The target is an internalin-like protein (LPXTG motif), a Lmo0331 homolog from Winogradskyella: MKKLFYSVVTLLIIACSSDDSSSDNNPPPPSTTTITDTNFEQALIDLGYDDTLNGSVLTSSIELVIDLIIDDKNISDLSGIQDFKNLYTLSANENSISSINVSSNTKLKFIFLDENNLNTINVQNLPMLEKLSLSNNNITAINVNSITTLQQLMIDGNTISQLNASTNTSLNILDTRNNNLSCIEVSSDQLSNIPSGWNKDDTTTYNTNCN

The starting binder is a 126-residue nanobody: EVQLQASGGGLVQAGGSLRLSCAASGRNLSNRAMAWFRQAPGKEREFVTAINWGGDSTSYTDSVKGRFTISRDNAKNTVYLEMNSLKPEDTAVYYCATGRPSYYSGASNPDKYKYWGQGTQVTVSS

Residues are numbered sequentially along each chain, not by an antibody scheme. The target's site is a run of strands carrying Phe110, Phe112, Lys131, Gln152, Met154 and Ile173, beside loops bearing acidic Asp71, Asp72, Glu94, Asp114 and Glu115. The nanobody meets it with all three binding loops, CDR1 to CDR3. Every structure and outcome here is a computed prediction, untested by experiment.

## Asn28Glu and Arg32Met

How would Asn28Glu with Arg32Met, both in CDR1, change the interaction with the target?

Result: It is predicted to weaken greatly. Before mutation, Asn28 grazes the target near Asp175, and Arg32 forms salt bridges with target Glu94, Asp114 and Glu115. The variant has no reliable pose. Removing a positive charge and adding a negative one probably suits this acidic surface poorly.

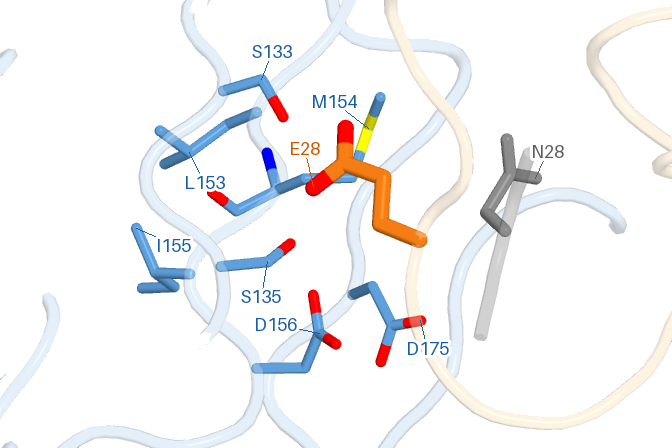
Asn28Glu laid onto the earlier pose, with the old side chain gray, the new one orange, and target residues including Met154, Asp156 and Asp175 blue. Dashes in these pictures mark polar contacts in a single prediction; the text follows the consensus of the predictions, so the two can differ.

## Gly26Leu

Say we engineer Gly26Leu into CDR1. Gain, loss, or no real change in binding?

Result: A large predicted loss. Gly26 only brushes target Arg177, and with leucine the binder cannot be placed confidently. The loop may need glycine's small size or backbone freedom.

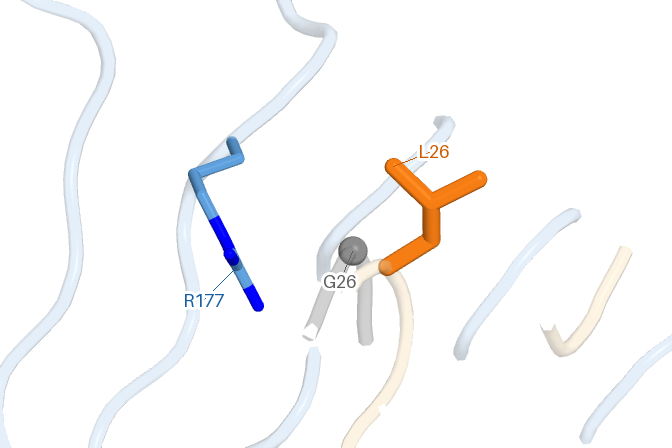
Gly26Leu beside target Arg177.

## Asn28Gln and Tyr103Leu

What do Asn28Gln in CDR1 and Tyr103Leu in CDR3 do to the interaction?

Result: They tighten it in the model, and this variant becomes the working design. Where Asn28 hardly reaches, the longer Gln28 rests against target Met154, Ile173 and Asp175. Position 103 makes no lasting contact before or after. That points toward glutamine, though the pairing leaves the credit uncertain.

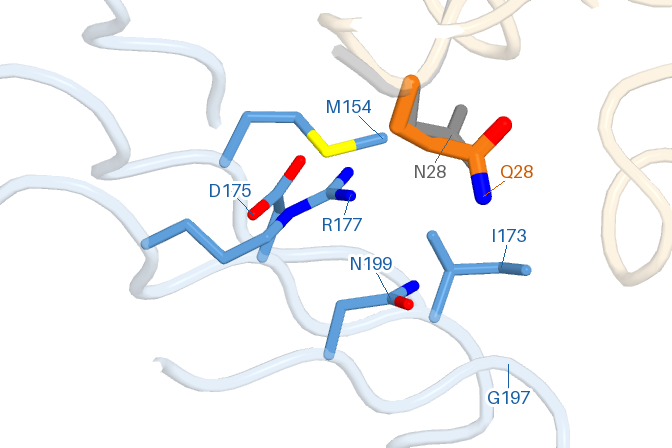
Asn28Gln with target Met154, Ile173 and Asp175.

## Gln28Leu and Asn31Phe

In which direction do Gln28Leu and Asn31Phe, both in CDR1, shift affinity?

Result: Downward; predicted affinity drops sharply. Gln28 had its packing around target Met154, while Asn31 lay against target Phe112 and Ser133, hydrogen bonding to Asp114 and Ser133. No dependable pose remains. Phenylalanine may be too bulky here, but either mutation could be responsible.

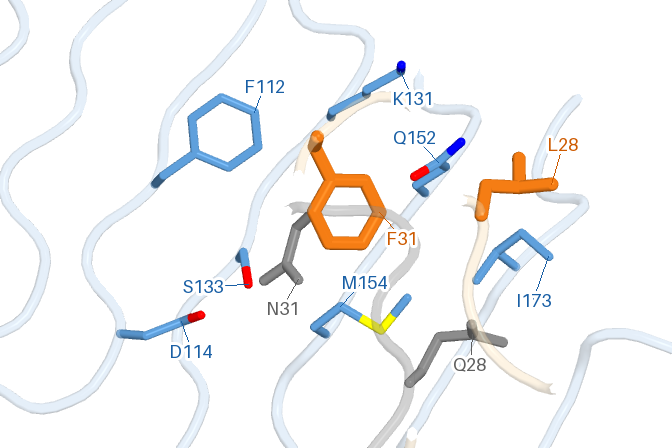
Asn31Phe and Gln28Leu with target Phe112, Ser133, Met154 and Ile173.

## Gly54Arg and Ser102Lys

Where does a variant with Gly54Arg in CDR2 and Ser102Lys in CDR3 stand relative to the working design?

Result: Far behind in predicted binding. Gly54 skims target Lys131 and Ser102 skims target Ile69, while the variant's placement is uncertain. Long, positive side chains may sit badly beside a lysine and a hydrophobic residue.

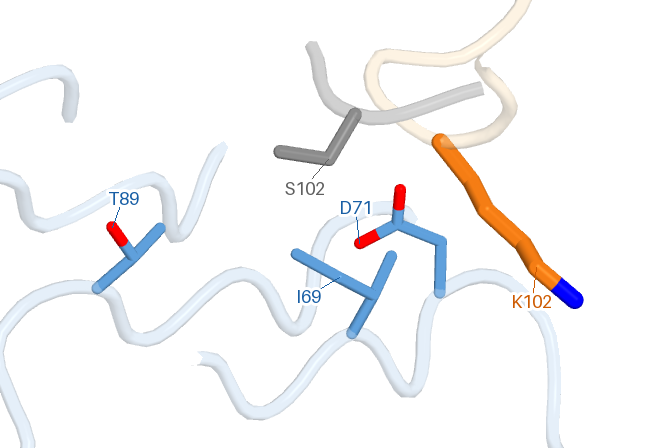
Ser102Lys near target Ile69, Asp71 and Thr89.

## Leu29Ile

Is Leu29Ile in CDR1 enhancing, neutral, or detrimental for affinity?

Result: Detrimental, by prediction. Neither side chain holds a contact with the target, yet binder Arg32 loses its salt bridge to target Glu94. Branching nearer the backbone may shift the loop.

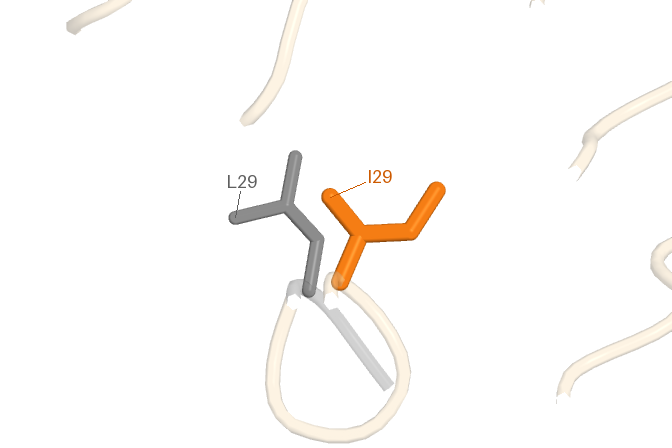
Leu29Ile, with no target residue close enough to draw.

## Gln28Phe and Pro101Arg

How would Gln28Phe in CDR1 with Pro101Arg in CDR3 change the interaction?

Result: It is expected to weaken severely. Gln28 nestles against target Met154, Ile173 and Asp175, and Pro101 lightly touches target Asp71, Ser91 and Asn93. The variant yields no trustworthy pose, perhaps because the ring crowds the surface or CDR3 misses proline's rigidity.

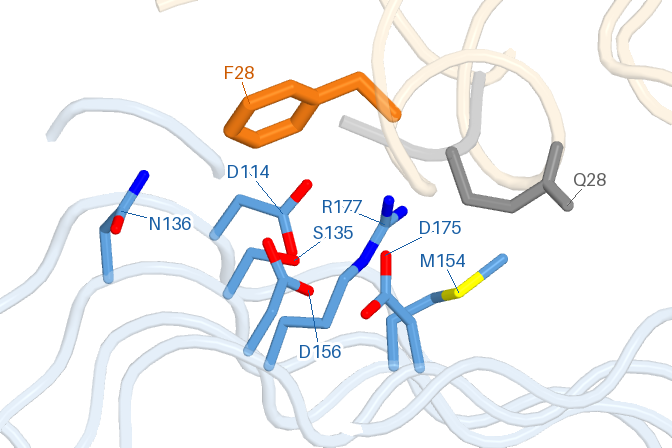
Gln28Phe laid onto the earlier pose, near target Met154, Asp175 and Arg177.

## Ser30Thr and Ser102Ala

Say we introduce Ser30Thr in CDR1 and Ser102Ala in CDR3. Gain, loss, or no real change?

Result: A large loss of computed binding. Ser30 hydrogen bonds to target Gln152, whereas Ser102 scarcely meets target Ile69. The variant has no convincing placement. Threonine's extra methyl might disturb that hydrogen bond, though the alanine could also matter.

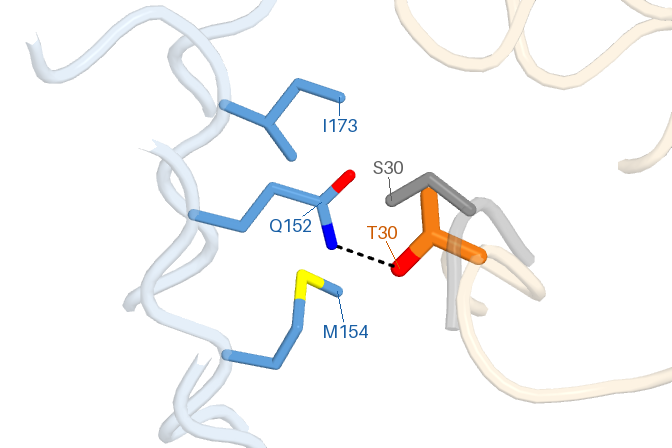
Ser30Thr with target Gln152, Met154 and Ile173.

## Asn31Arg

What does Asn31Arg alone do to the interaction?

Result: It greatly loosens the modelled interaction. Asn31 sits against target Phe112 and hydrogen bonds to Asp114 and Ser133; arginine gives no reliable pose. Despite the nearby acid, it is probably too long, or too close to target Lys131.

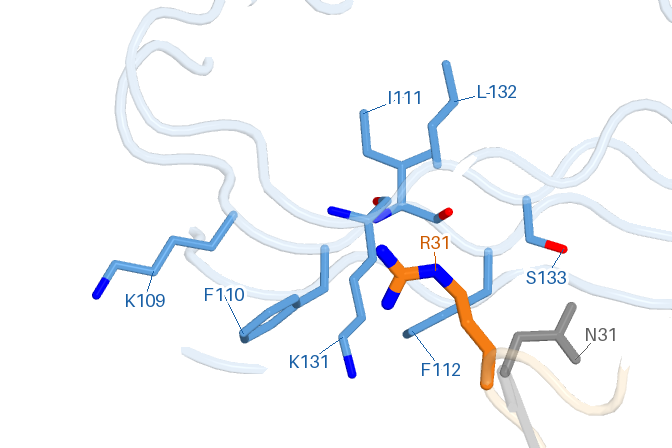
Asn31Arg laid onto the earlier pose, near target Phe112, Lys131 and Ser133.

## Gly54Thr and Ser102Gly

Where does the variant with Gly54Thr and Ser102Gly stand?

Result: About level in predicted binding, so the working design stays. Thr54 grazes target Lys131 as glycine does, and position 102 trades a faint touch on target Ile69 for one on Phe112. Binder Pro101 gains packing on target Asn93, but binder Asn31 loses its packing on Ser133, and binder Arg32 its bridges to Glu94 and Glu115. These shifts may offset one another.

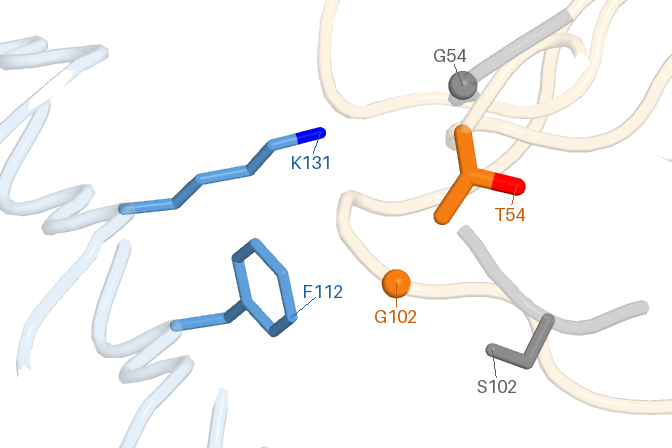
Ser102Gly and Gly54Thr with target Phe112 and Lys131, the old binder laid onto the new pose.

## Ala33Asn and Leu103Tyr

Is Ala33Asn in CDR1 with Leu103Tyr in CDR3 enhancing, neutral, or detrimental?

Result: Enhancing for predicted affinity, and both are carried forward. Position 33 has no stable target contact either way. Unlike leucine, the restored Tyr103 leans on target Asp67. Tyrosine lacked that contact in the starting binder, so its context may matter, and neither mutation earns sole credit.

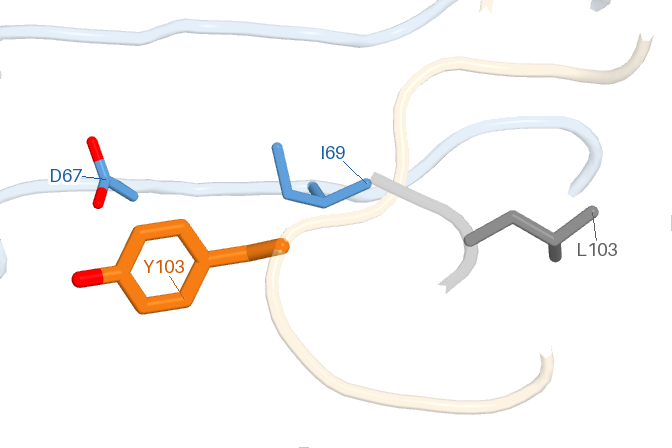
Leu103Tyr with target Asp67 and Ile69, the old binder laid onto the new pose.

## Leu29Ile in a new background

How would Leu29Ile change the interaction now?

Result: It would weaken it greatly, the model predicts. Position 29 again makes no lasting contact, but binder Gln28 slips off target Ile173, and binder Arg32 loses its bridges to target Asp114 and Glu115. Leucine seems to support CDR1 from within.

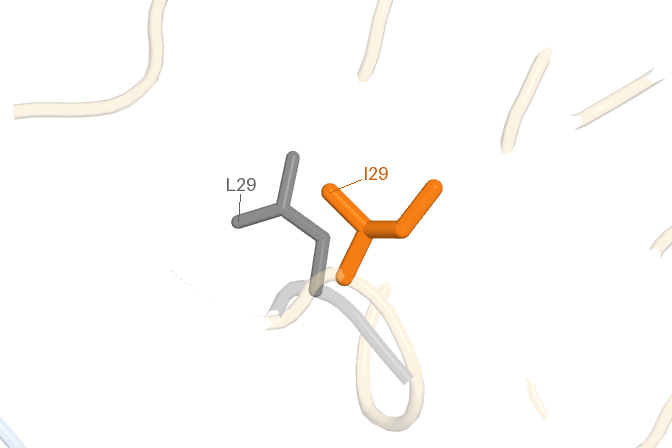
Leu29Ile in this background, with no target residue within drawing range.

## Asn31Leu

Say we engineer Asn31Leu into the binder. Gain, loss, or no real change?

Result: A predicted gain in binding, and Leu31 joins the working design. Asparagine's hydrogen bonds to target Asp114 and Ser133 go, along with its packing on Ser133. Leucine keeps target Phe112 and Met154 and adds packing against Lys131 and Gln152. A medium-sized hydrophobic side chain apparently fills this spot well enough to outweigh the lost bonds.

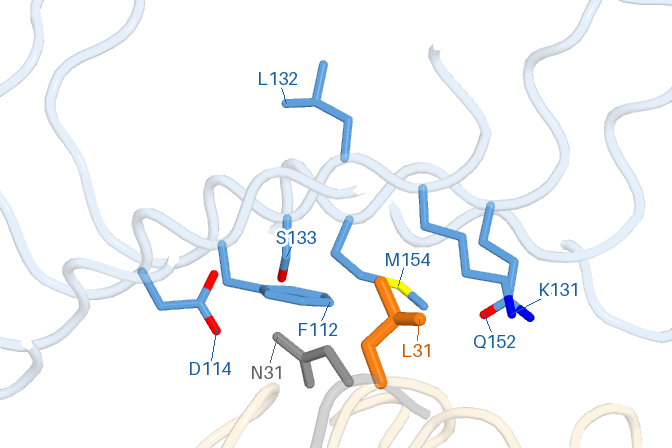
Asn31Leu among target Phe112, Lys131, Gln152 and Met154.

## Arg32Phe and Ser102Leu

What do Arg32Phe and Ser102Leu do to the interaction?

Result: They loosen the predicted interaction drastically. Arg32's salt bridge to target Glu115 and Ser102's light touch on target Ile69 disappear, and neither replacement finds a steady contact. The lost charge is a likely, though unisolated, cause.

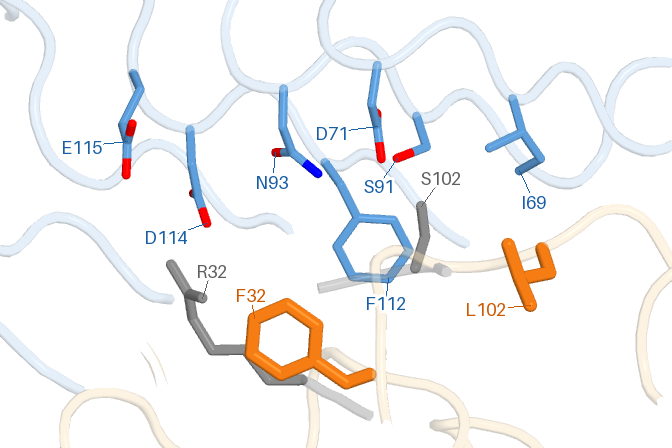
Arg32Phe and Ser102Leu with target Ile69, Asp114 and Glu115.

## Leu31Val and Arg100Gln

In which direction do Leu31Val in CDR1 and Arg100Gln in CDR3 shift affinity?

Result: Downward; computed affinity falls steeply. Leu31 fills the spot by target Phe112 and Met154, while Arg100 lies on target Asp71 and forms salt bridges with Asp72 and Glu94. The variant cannot be placed reliably. Valine's shorter reach and glutamine's lack of charge could both contribute.

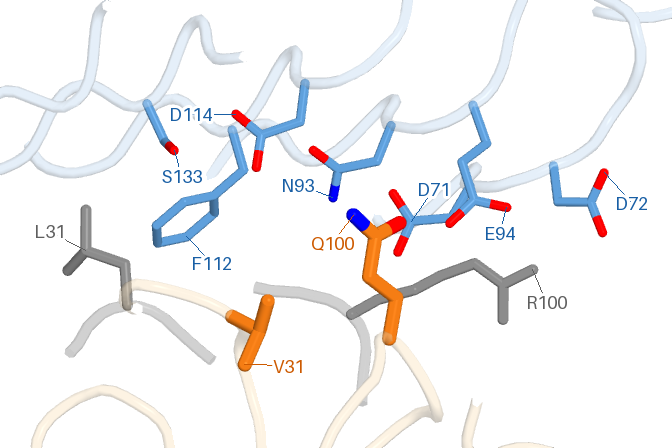
Leu31Val and Arg100Gln laid onto the earlier pose, near target Asp71, Asp72, Glu94 and Phe112.

## What the predictions favor

The best design carries Asn28Gln, Asn31Leu and Ala33Asn: EVQLQASGGGLVQAGGSLRLSCAASGRQLSLRNMAWFRQAPGKEREFVTAINWGGDSTSYTDSVKGRFTISRDNAKNTVYLEMNSLKPEDTAVYYCATGRPSYYSGASNPDKYKYWGQGTQVTVSS

It is predicted to bind far better than the starting nanobody, with moderate confidence in its interface.

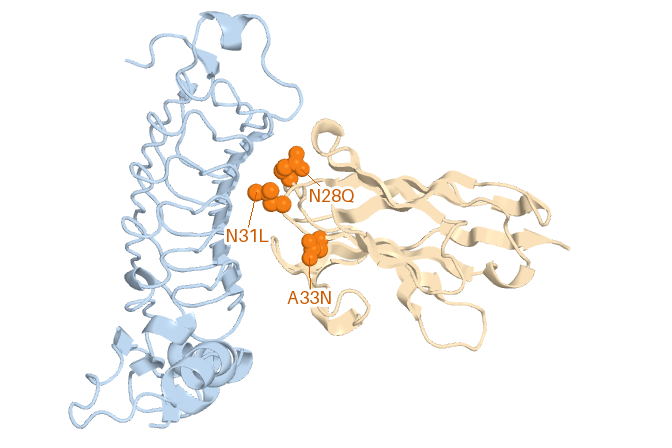
The final complex, target pale blue and binder pale orange, with side chains that differ from the start as orange spheres.

The predictions favor close packing on the target's strands and positive charge facing its acidic loops. Binder Leu31, Trp53 and Pro101 gather around target Phe112. Binder Gln28 covers target Met154 and Ile173 and makes a backbone hydrogen bond with Asp175, while binder Ser30 offers a small hydroxyl to target Gln152. Around them, binder Arg27 pairs with target Asp114 and Asp156, binder Arg32 and Lys114 with target Glu115, and binder Arg100 with target Asp72 and Glu94.

Single mutations argue for keeping binder Gly26 and Leu29, and for leucine rather than asparagine or arginine at 31. Paired mutations warn, less decisively, against removing the charge at 32 or 100, acidic or hydrophobic residues at 28, threonine at 30, phenylalanine or valine at 31, and long basic side chains at 54, 101 or 102.